# Exploring a minibinder for a starfish Tprkb-like protein

The starting design is a helical minibinder of 67 residues that lays its first helix across a mostly helical face of its target, the EKC/KEOPS complex subunit Tprkb-like from Asteroidea.

Target sequence: MLTPDFAVKFQLELFPETEVCIALFKDVKNVDEIKNIIMAGEIDAALLSPKMIIDPFQVLIAANKTLHVKKHGLKMQTRNINSEVLFNLSPTNNISASFKRFGLTQEDTGLLAVTLDDASLDKMLAVESSVDGCAVSLDDLASFTDESLIKQVYKIQEEELRVCSVLDAVVSRMSGKEML

Starting design: GEEERLELIKNLTKARRKFGRKVFKEDKDTLRDLLEDFEKLKEKAKGSEFEEEFNKLVEYVEKLLAE

Backbone model:
């Protein structure tokens, strides 16, 4: 039986009718199988490597951007809204690099799942059913986060961190991409 | 010097964070407030290596306000 703690629902400021759900899983044993299920189109979710996520806010910024593109009929850069979330997390416009850096890898034992427009939790329950692992609180995200890797990927300068948080610097690079 | 450069870095990082959070609101009043803030930051960055980055923020919001 699924508890309310399993997945956290976020209501987006720009899209108040759209609920974004985020869930964190640990001790994930079947990454290869999950990747095949995604490629077969059987899971409607963005599945992220939690190493690359410092705070759920990072995901919400990417989701806002994704839904804005879709709502205004603008051309997505990737095949679907879930892959577009991965692209919008990236500091660059390189689609392949976005999937490589933010998607699940064989080394991942954690999994951060993001579902868009999932008020019923049907999409997130499908993720949970497919994951051989344990759902945990989003408060545990920090234990997966690799700040060194994040600084490297987002090209964050140490002088910036003297006056801003790592999260501010990450979001700055995600937002600055729009003006590249 | 260094203190002025760090202040401009801080201003740019915070402005981009605010931009990413708010630019996709369709509310014209929010966009006008954002433009006013960015124009003040642009003036502080005049002549610096960061001036062009603030120009981009202002120009993007101006385009949204014009439709």
């Amino acid at each position: 039986m699924l508890t309310p703690d399993f997945a956290v629902k976020f209501q987006l400021e720009l899209f108040p009718e759209t609920e974004v759900c985020i869930a964190l899983f640990k001790d994930v044993k079947n990454v290869d199988e999950i990747k095949n299920i995604i490629m077969a189109g059987e899971i409607d979710a963005a599945l992220l490597s939690p190493k690359m996520i410092i705070d759920p806010f990072q995901v919400l910024i990417a989701a806002n951007k994704t839904l804005h593109v879709k709502k205004h009929g603008l051309k997505m850069q990737t095949r679907n809204i879930n892959s577009e979330v991965l692209f919008n997390l990236s500091p660059t416009n390189n689609i392949s690099a976005s999937f490589k850096r933010f998607g699940l890898t064989q080394e991942d034992t954690g999994l951060l799942a993001v579902t868009l427009d999932d008020a019923s939790l049907d999409k997130m329950l499908a993720v949970e059913s497919s994951v051989d692992g344990c759902a945990v609180s989003l408060d545990d995200l920090a234990s997966f986060t690799d700040e060194s890797l994040i600084k490297q990927v987002y090209k964050i300068q140490e002088e910036e961190l003297r006056v801003c948080s790592v999260l501010d610097a990450v979001v700055s690079r995600m937002s600055g991409k729009e003006m590249l | 010097g260094e203190e002025e450069r760090l202040e401009l870095i801080k201003n740019l990082t915070k402005a981009r964070r605010k931009f990413g959070r708010k630019v996709f609101k369709e509310d014209k009043d929010t966009l006008r407030d954002l433009l006013e803030d960015f124009e003040k930051l642009k003036e502080k960055a005049k002549g610096s290596e960061f001036e062009e980055e603030f120009n981009k923020l202002v120009e993007y919001v101006e385009k949204l306000l014009a439709e």

Helix 1 runs from target E159 and R162, past D168, to S175 and E178. The following loop meets target L14, H68 and H72, while helix 3 rests against target E178 and M179. All structures and binding outcomes here are computed predictions, not measurements.

## K10R

Binder K10 lies against target V163 and C164. Is arginine here bad news for binding? Yes, predicted binding weakens. The variant cannot be placed reliably, so its contacts offer no explanation, and K10 stays.

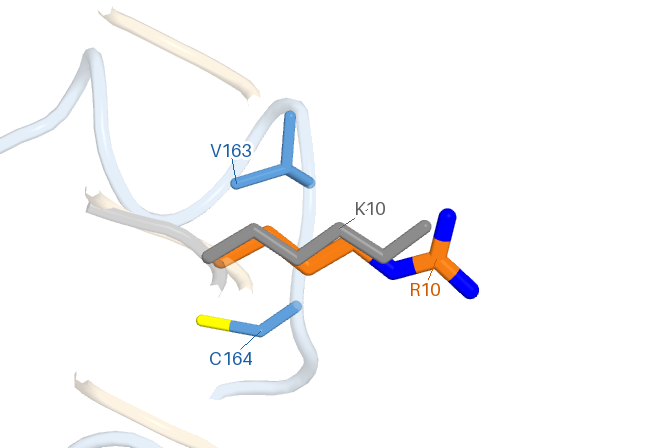
K10R beside target V163 and C164, with the old side chain gray, the new one orange and target residues blue. These views use one predicted model apiece and draw its polar contacts as dashes; the discussion ignores those that don't recur across predictions.

## F24Y

In the binder's loop, F24 touches target L14, K65 and H68. What happens when it becomes tyrosine? Predicted binding improves, and this variant becomes the working design.

The ring leaves target L14, keeps K65 and H68, and gains a hydrogen bond to E178. The added hydroxyl probably helps, even though binder K25 loses its salt bridge to target E13.

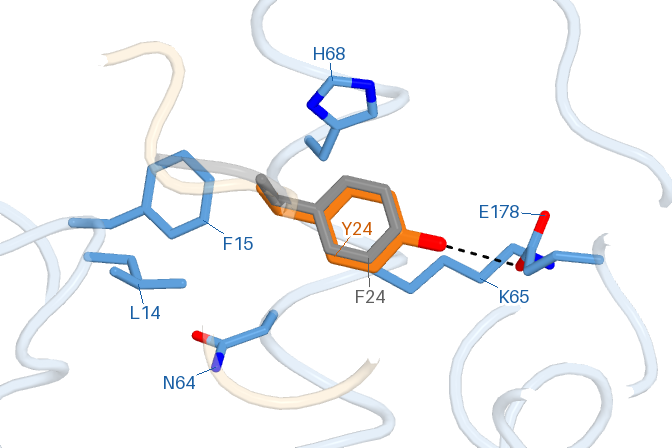
F24Y among target L14, K65, H68 and E178.

## E26D

Binder E26, also in the loop, leans on target H72 and hydrogen-bonds to it. Does aspartate make a stronger binder or a weaker one? A far stronger one is predicted, and the mutation is kept.

The new residue sits against target H68 instead. A shorter side chain may fit the loop better, though this small contact change hardly explains so large a gain.

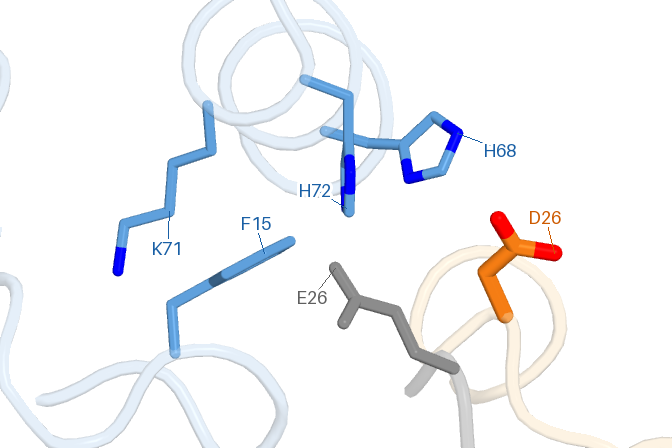
E26D near target H68, K71 and H72.

## R16N

On helix 1, R16 touches target S172 and makes a backbone hydrogen bond with S175. Does asparagine hurt? Yes, modelled binding falls sharply, so R16 stays.

Both contacts survive, and a hydrogen bond to target S172 appears, leaving the loss unexplained. An extra hydrogen bond does not guarantee a better design.

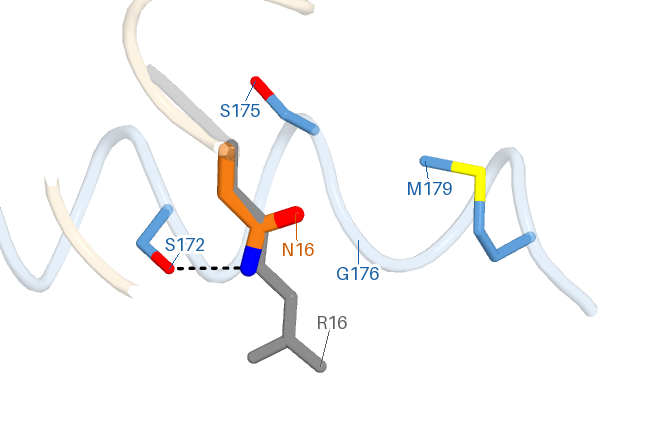
R16N beside target S172 and S175.

## F19S

Binder F19 rests on target E178 and M179. How does binding respond to serine? It is predicted to deteriorate badly, and the variant is dropped. No dependable bound structure emerges, so the cause is uncertain.

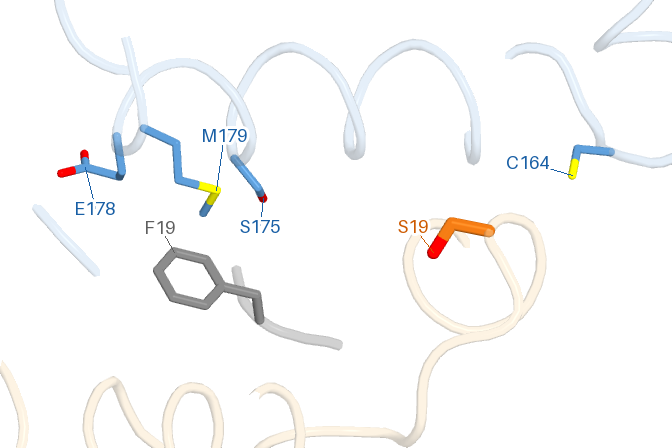
F19S laid onto the earlier design's pose, near target S175, E178 and M179.

## G20Y

Binder G20 makes a backbone hydrogen bond to target S175. Is a tyrosine variant stronger or weaker than the working design? Far weaker, by prediction, so glycine remains.

The variant's placement is unreliable, but a large ring plausibly lacks room where helix 1 approaches the target so closely.

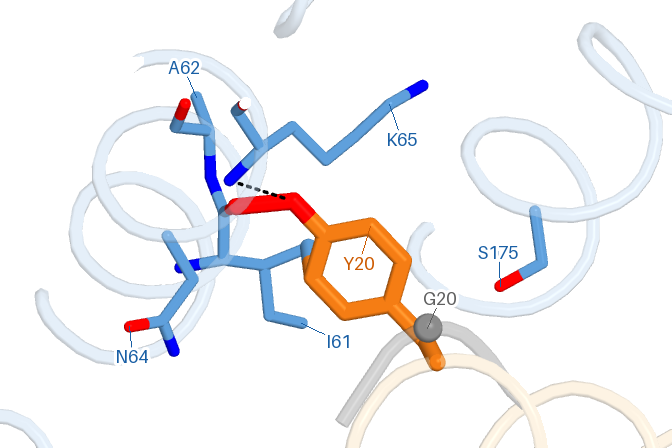
G20Y among target I61, N64, K65 and S175.

## F19H

Histidine offers a more polar ring where binder F19 meets target E178 and M179. Is that bad news? Yes, computed binding is much worse, and F19 is retained. With no trustworthy arrangement to inspect, we can only infer that a ring alone is not enough.

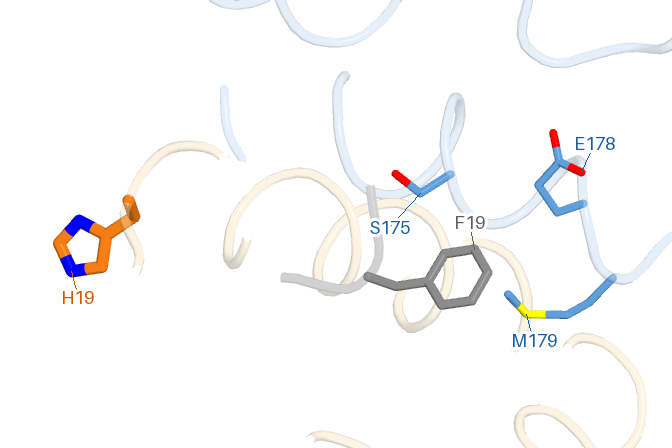
F19H laid onto the earlier design's pose, beside target S175, E178 and M179.

## K22I

Late in helix 1, K22 only grazes target E13 and L14. What does isoleucine do to binding? Predicted binding drops steeply, so lysine stays.

Isoleucine just brushes target L14, while binder Y24 loses contact with target N64, and binder D26 with target H68. The damage may be indirect, through a shift in the neighboring loop.

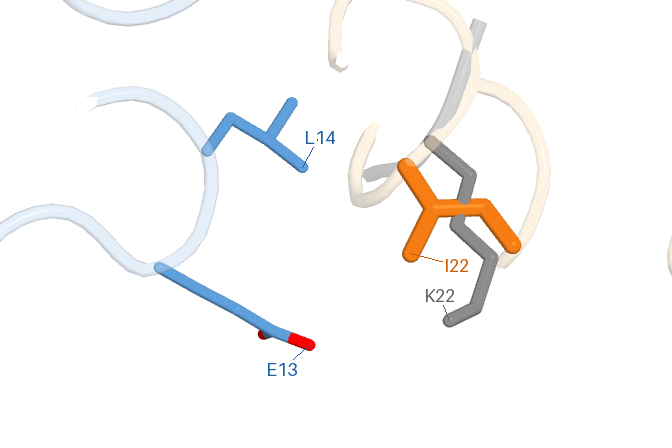
K22I near target E13 and L14.

## R17V

Binder R17 touches target F57 and V171 and forms a salt bridge with D168. Which describes the valine variant, stronger or weaker? Stronger in the prediction, and it becomes the working design.

Valine gives up the bridge but nestles against target D168 and V171, and binder D26 gains contact with target H72. A compact nonpolar group may suit this partly hydrophobic patch better than a long, flexible, charged one.

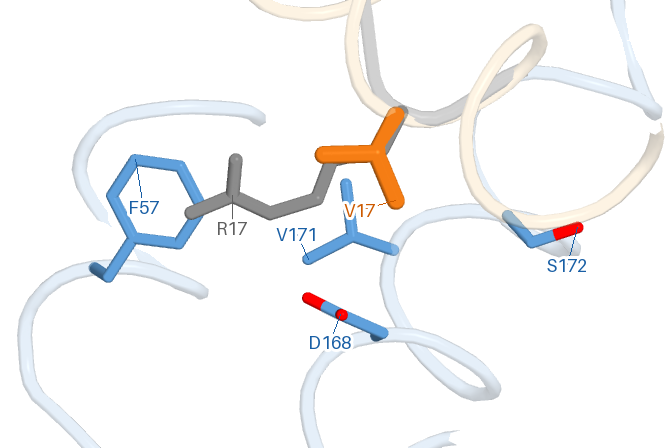
R17V beside target F57, D168 and V171.

## K25S/L64R

Binder K25 lies against target L14, while L64 on helix 3 has no steady target contact. Does changing them to serine and arginine harm binding? No, predicted binding improves, and both mutations carry forward.

The serine only skims target L14, and the arginine target H68. Elsewhere, binder K22 gains a salt bridge to target E13, and binder R16 and F19 settle against target S175, although binder G20, R21 and D26 give up contacts. The benefit may come from this resettling, but neither mutation can be credited alone.

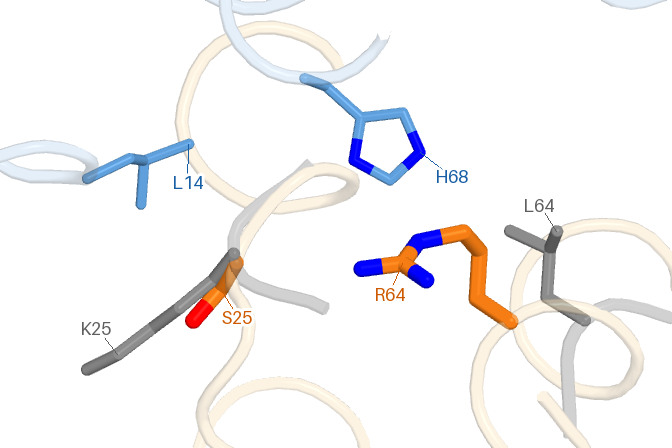
K25S/L64R with target L14 and H68.

## V17D

Binder V17 now contacts target F57, D168 and V171. What happens with aspartate in its place? Binding is expected to weaken, so valine stays.

Aspartate still touches target V171 but puts a negative charge beside D168, making repulsion a likely cause. Binder R21 also loses a salt bridge to target E13.

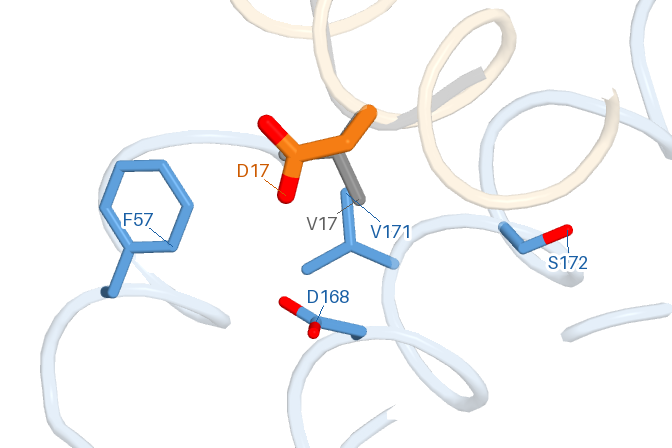
V17D beside target F57, D168 and V171.

## D26N

In the working design, D26 now forms a salt bridge with target K71 and a hydrogen bond with H72. Is the asparagine variant stronger or weaker? Neither: predicted binding is about equal, and D26 remains.

The hydrogen bond persists without the bridge, suggesting that short length and polarity matter more here than charge.

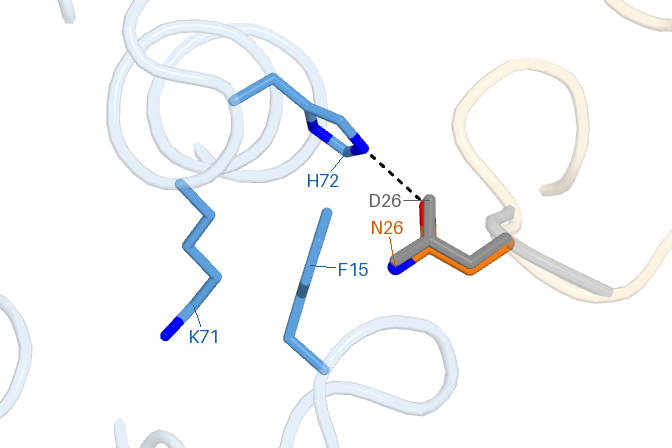
D26N near target K71 and H72.

## F19N

Binder F19 now lies across target S175, E178 and M179. Is asparagine bad news? No, neither good nor bad: modelled binding is about the same, and F19 is kept.

Asparagine hydrogen-bonds to target S175, and binder G20 regains its backbone bond there, perhaps offsetting the lost packing. This position evidently does not always need a ring, though serine and histidine enter an earlier working design, so the comparison is imperfect.

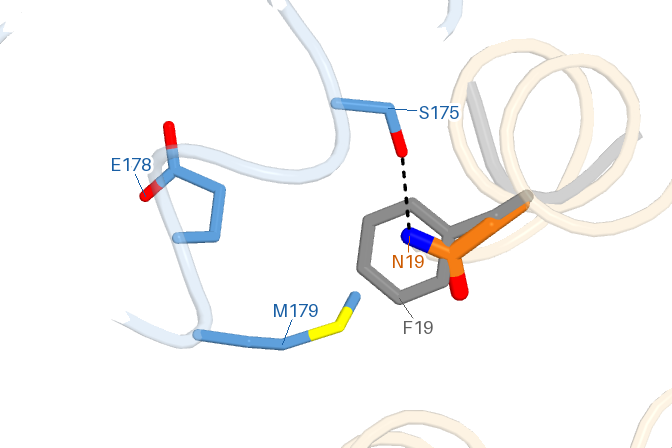
F19N beside target S175, E178 and M179.

## Y60I

On helix 3, Y60 leans on target E178. How does binding change with isoleucine? It stays roughly level in the prediction, and the working design keeps Y60.

Isoleucine reaches both target E178 and M179, so a nonpolar side chain seems able to stand in for the ring.

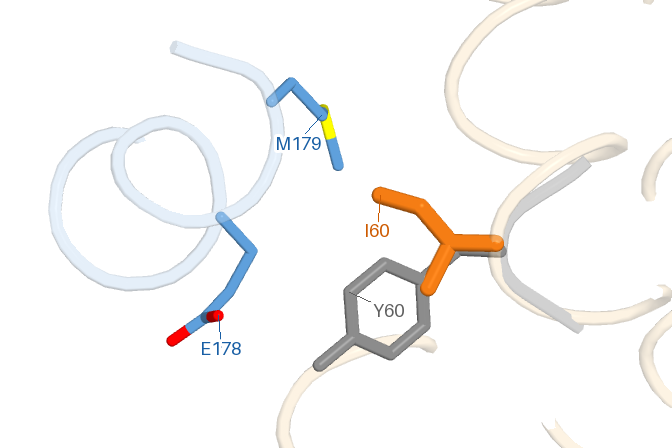
Y60I with target E178 and M179.

## E2W/S25L

Binder E2 forms a salt bridge with target R162, and binder S25 hardly reaches target L14. Do tryptophan and leucine make a stronger binder or a weaker one? A weaker one is predicted, and neither is kept.

Leucine rests on target L14, but tryptophan merely grazes target R162, and binder K22 loses its bridge to target E13. The lost charge pairs may outweigh the added packing, though the two mutations' effects cannot be separated.

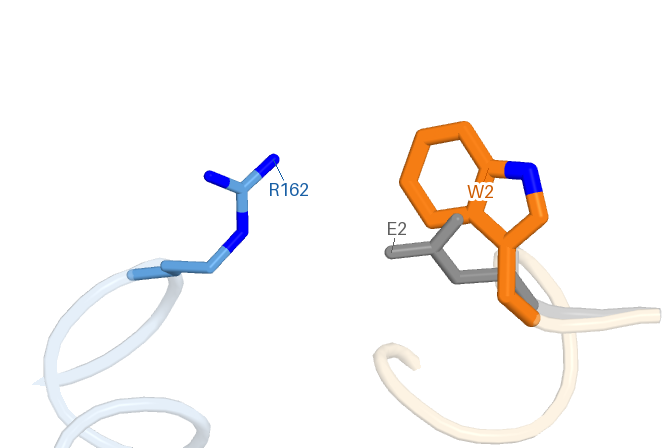
E2W beside target R162.

## V17K/G20W

Binder V17 touches target F57, D168 and V171, while binder G20 now makes a backbone hydrogen bond to target N64. What happens with lysine and tryptophan here? Predicted binding deteriorates greatly, and the pair is dropped.

Lysine keeps valine's contacts and adds a salt bridge to target D168. Tryptophan spreads over target I61, K65, V171, M174, S175 and E178. Yet binder R16 loses its hold on target S175, and binder F19 on target E178. The bulky ring may wedge the helix away, which would fit G20Y, but lysine could share the blame.

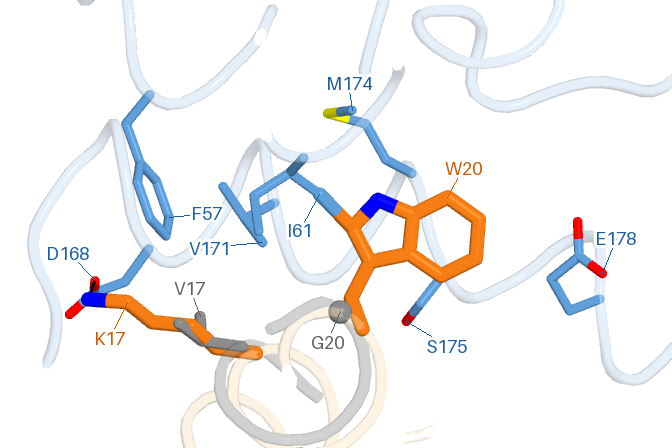
V17K/G20W among target F57, I61, D168, V171, S175 and E178.

## The design with R17V/F24Y/K25S/E26D/L64R

The best design of the series carries these five mutations. It has a confidently modelled interface and is predicted to bind far better than the start.

Final sequence: GEEERLELIKNLTKARVKFGRKVYSDDKDTLRDLLEDFEKLKEKAKGSEFEEEFNKLVEYVEKRLAE

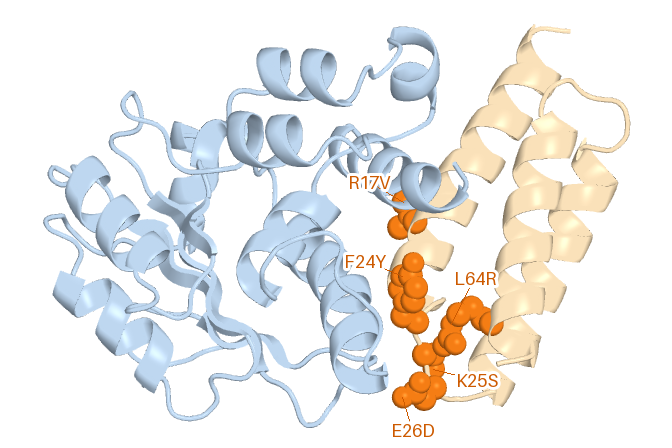
The whole final complex, with the target pale blue, the binder pale orange and side chains that differ from the start as orange spheres.

## What this target wants

Helix 1 carries most of the modelled interface. Binder E2, R5 and K14 pair with target R162, E159 and D168, respectively, and binder R21 and K22 with target E13. Binder L6, I9 and T13 add packing, as do K56 and L57 on helix 3, though none of these five is varied here.

The predictions favor keeping binder K10, R16 and K22, with compact, nonpolar valine at 17 and glycine at 20. In the loop, they favor tyrosine at 24, reaching target E178, and a short polar residue at 26. Binder S25 and R64 are supported only as a pair. Position 19 accepts phenylalanine or, in the final setting, asparagine, and position 60 accepts tyrosine or isoleucine.

They disfavor bulky rings at binder position 20, serine or histidine at 19, and a negative charge at 17 next to target D168.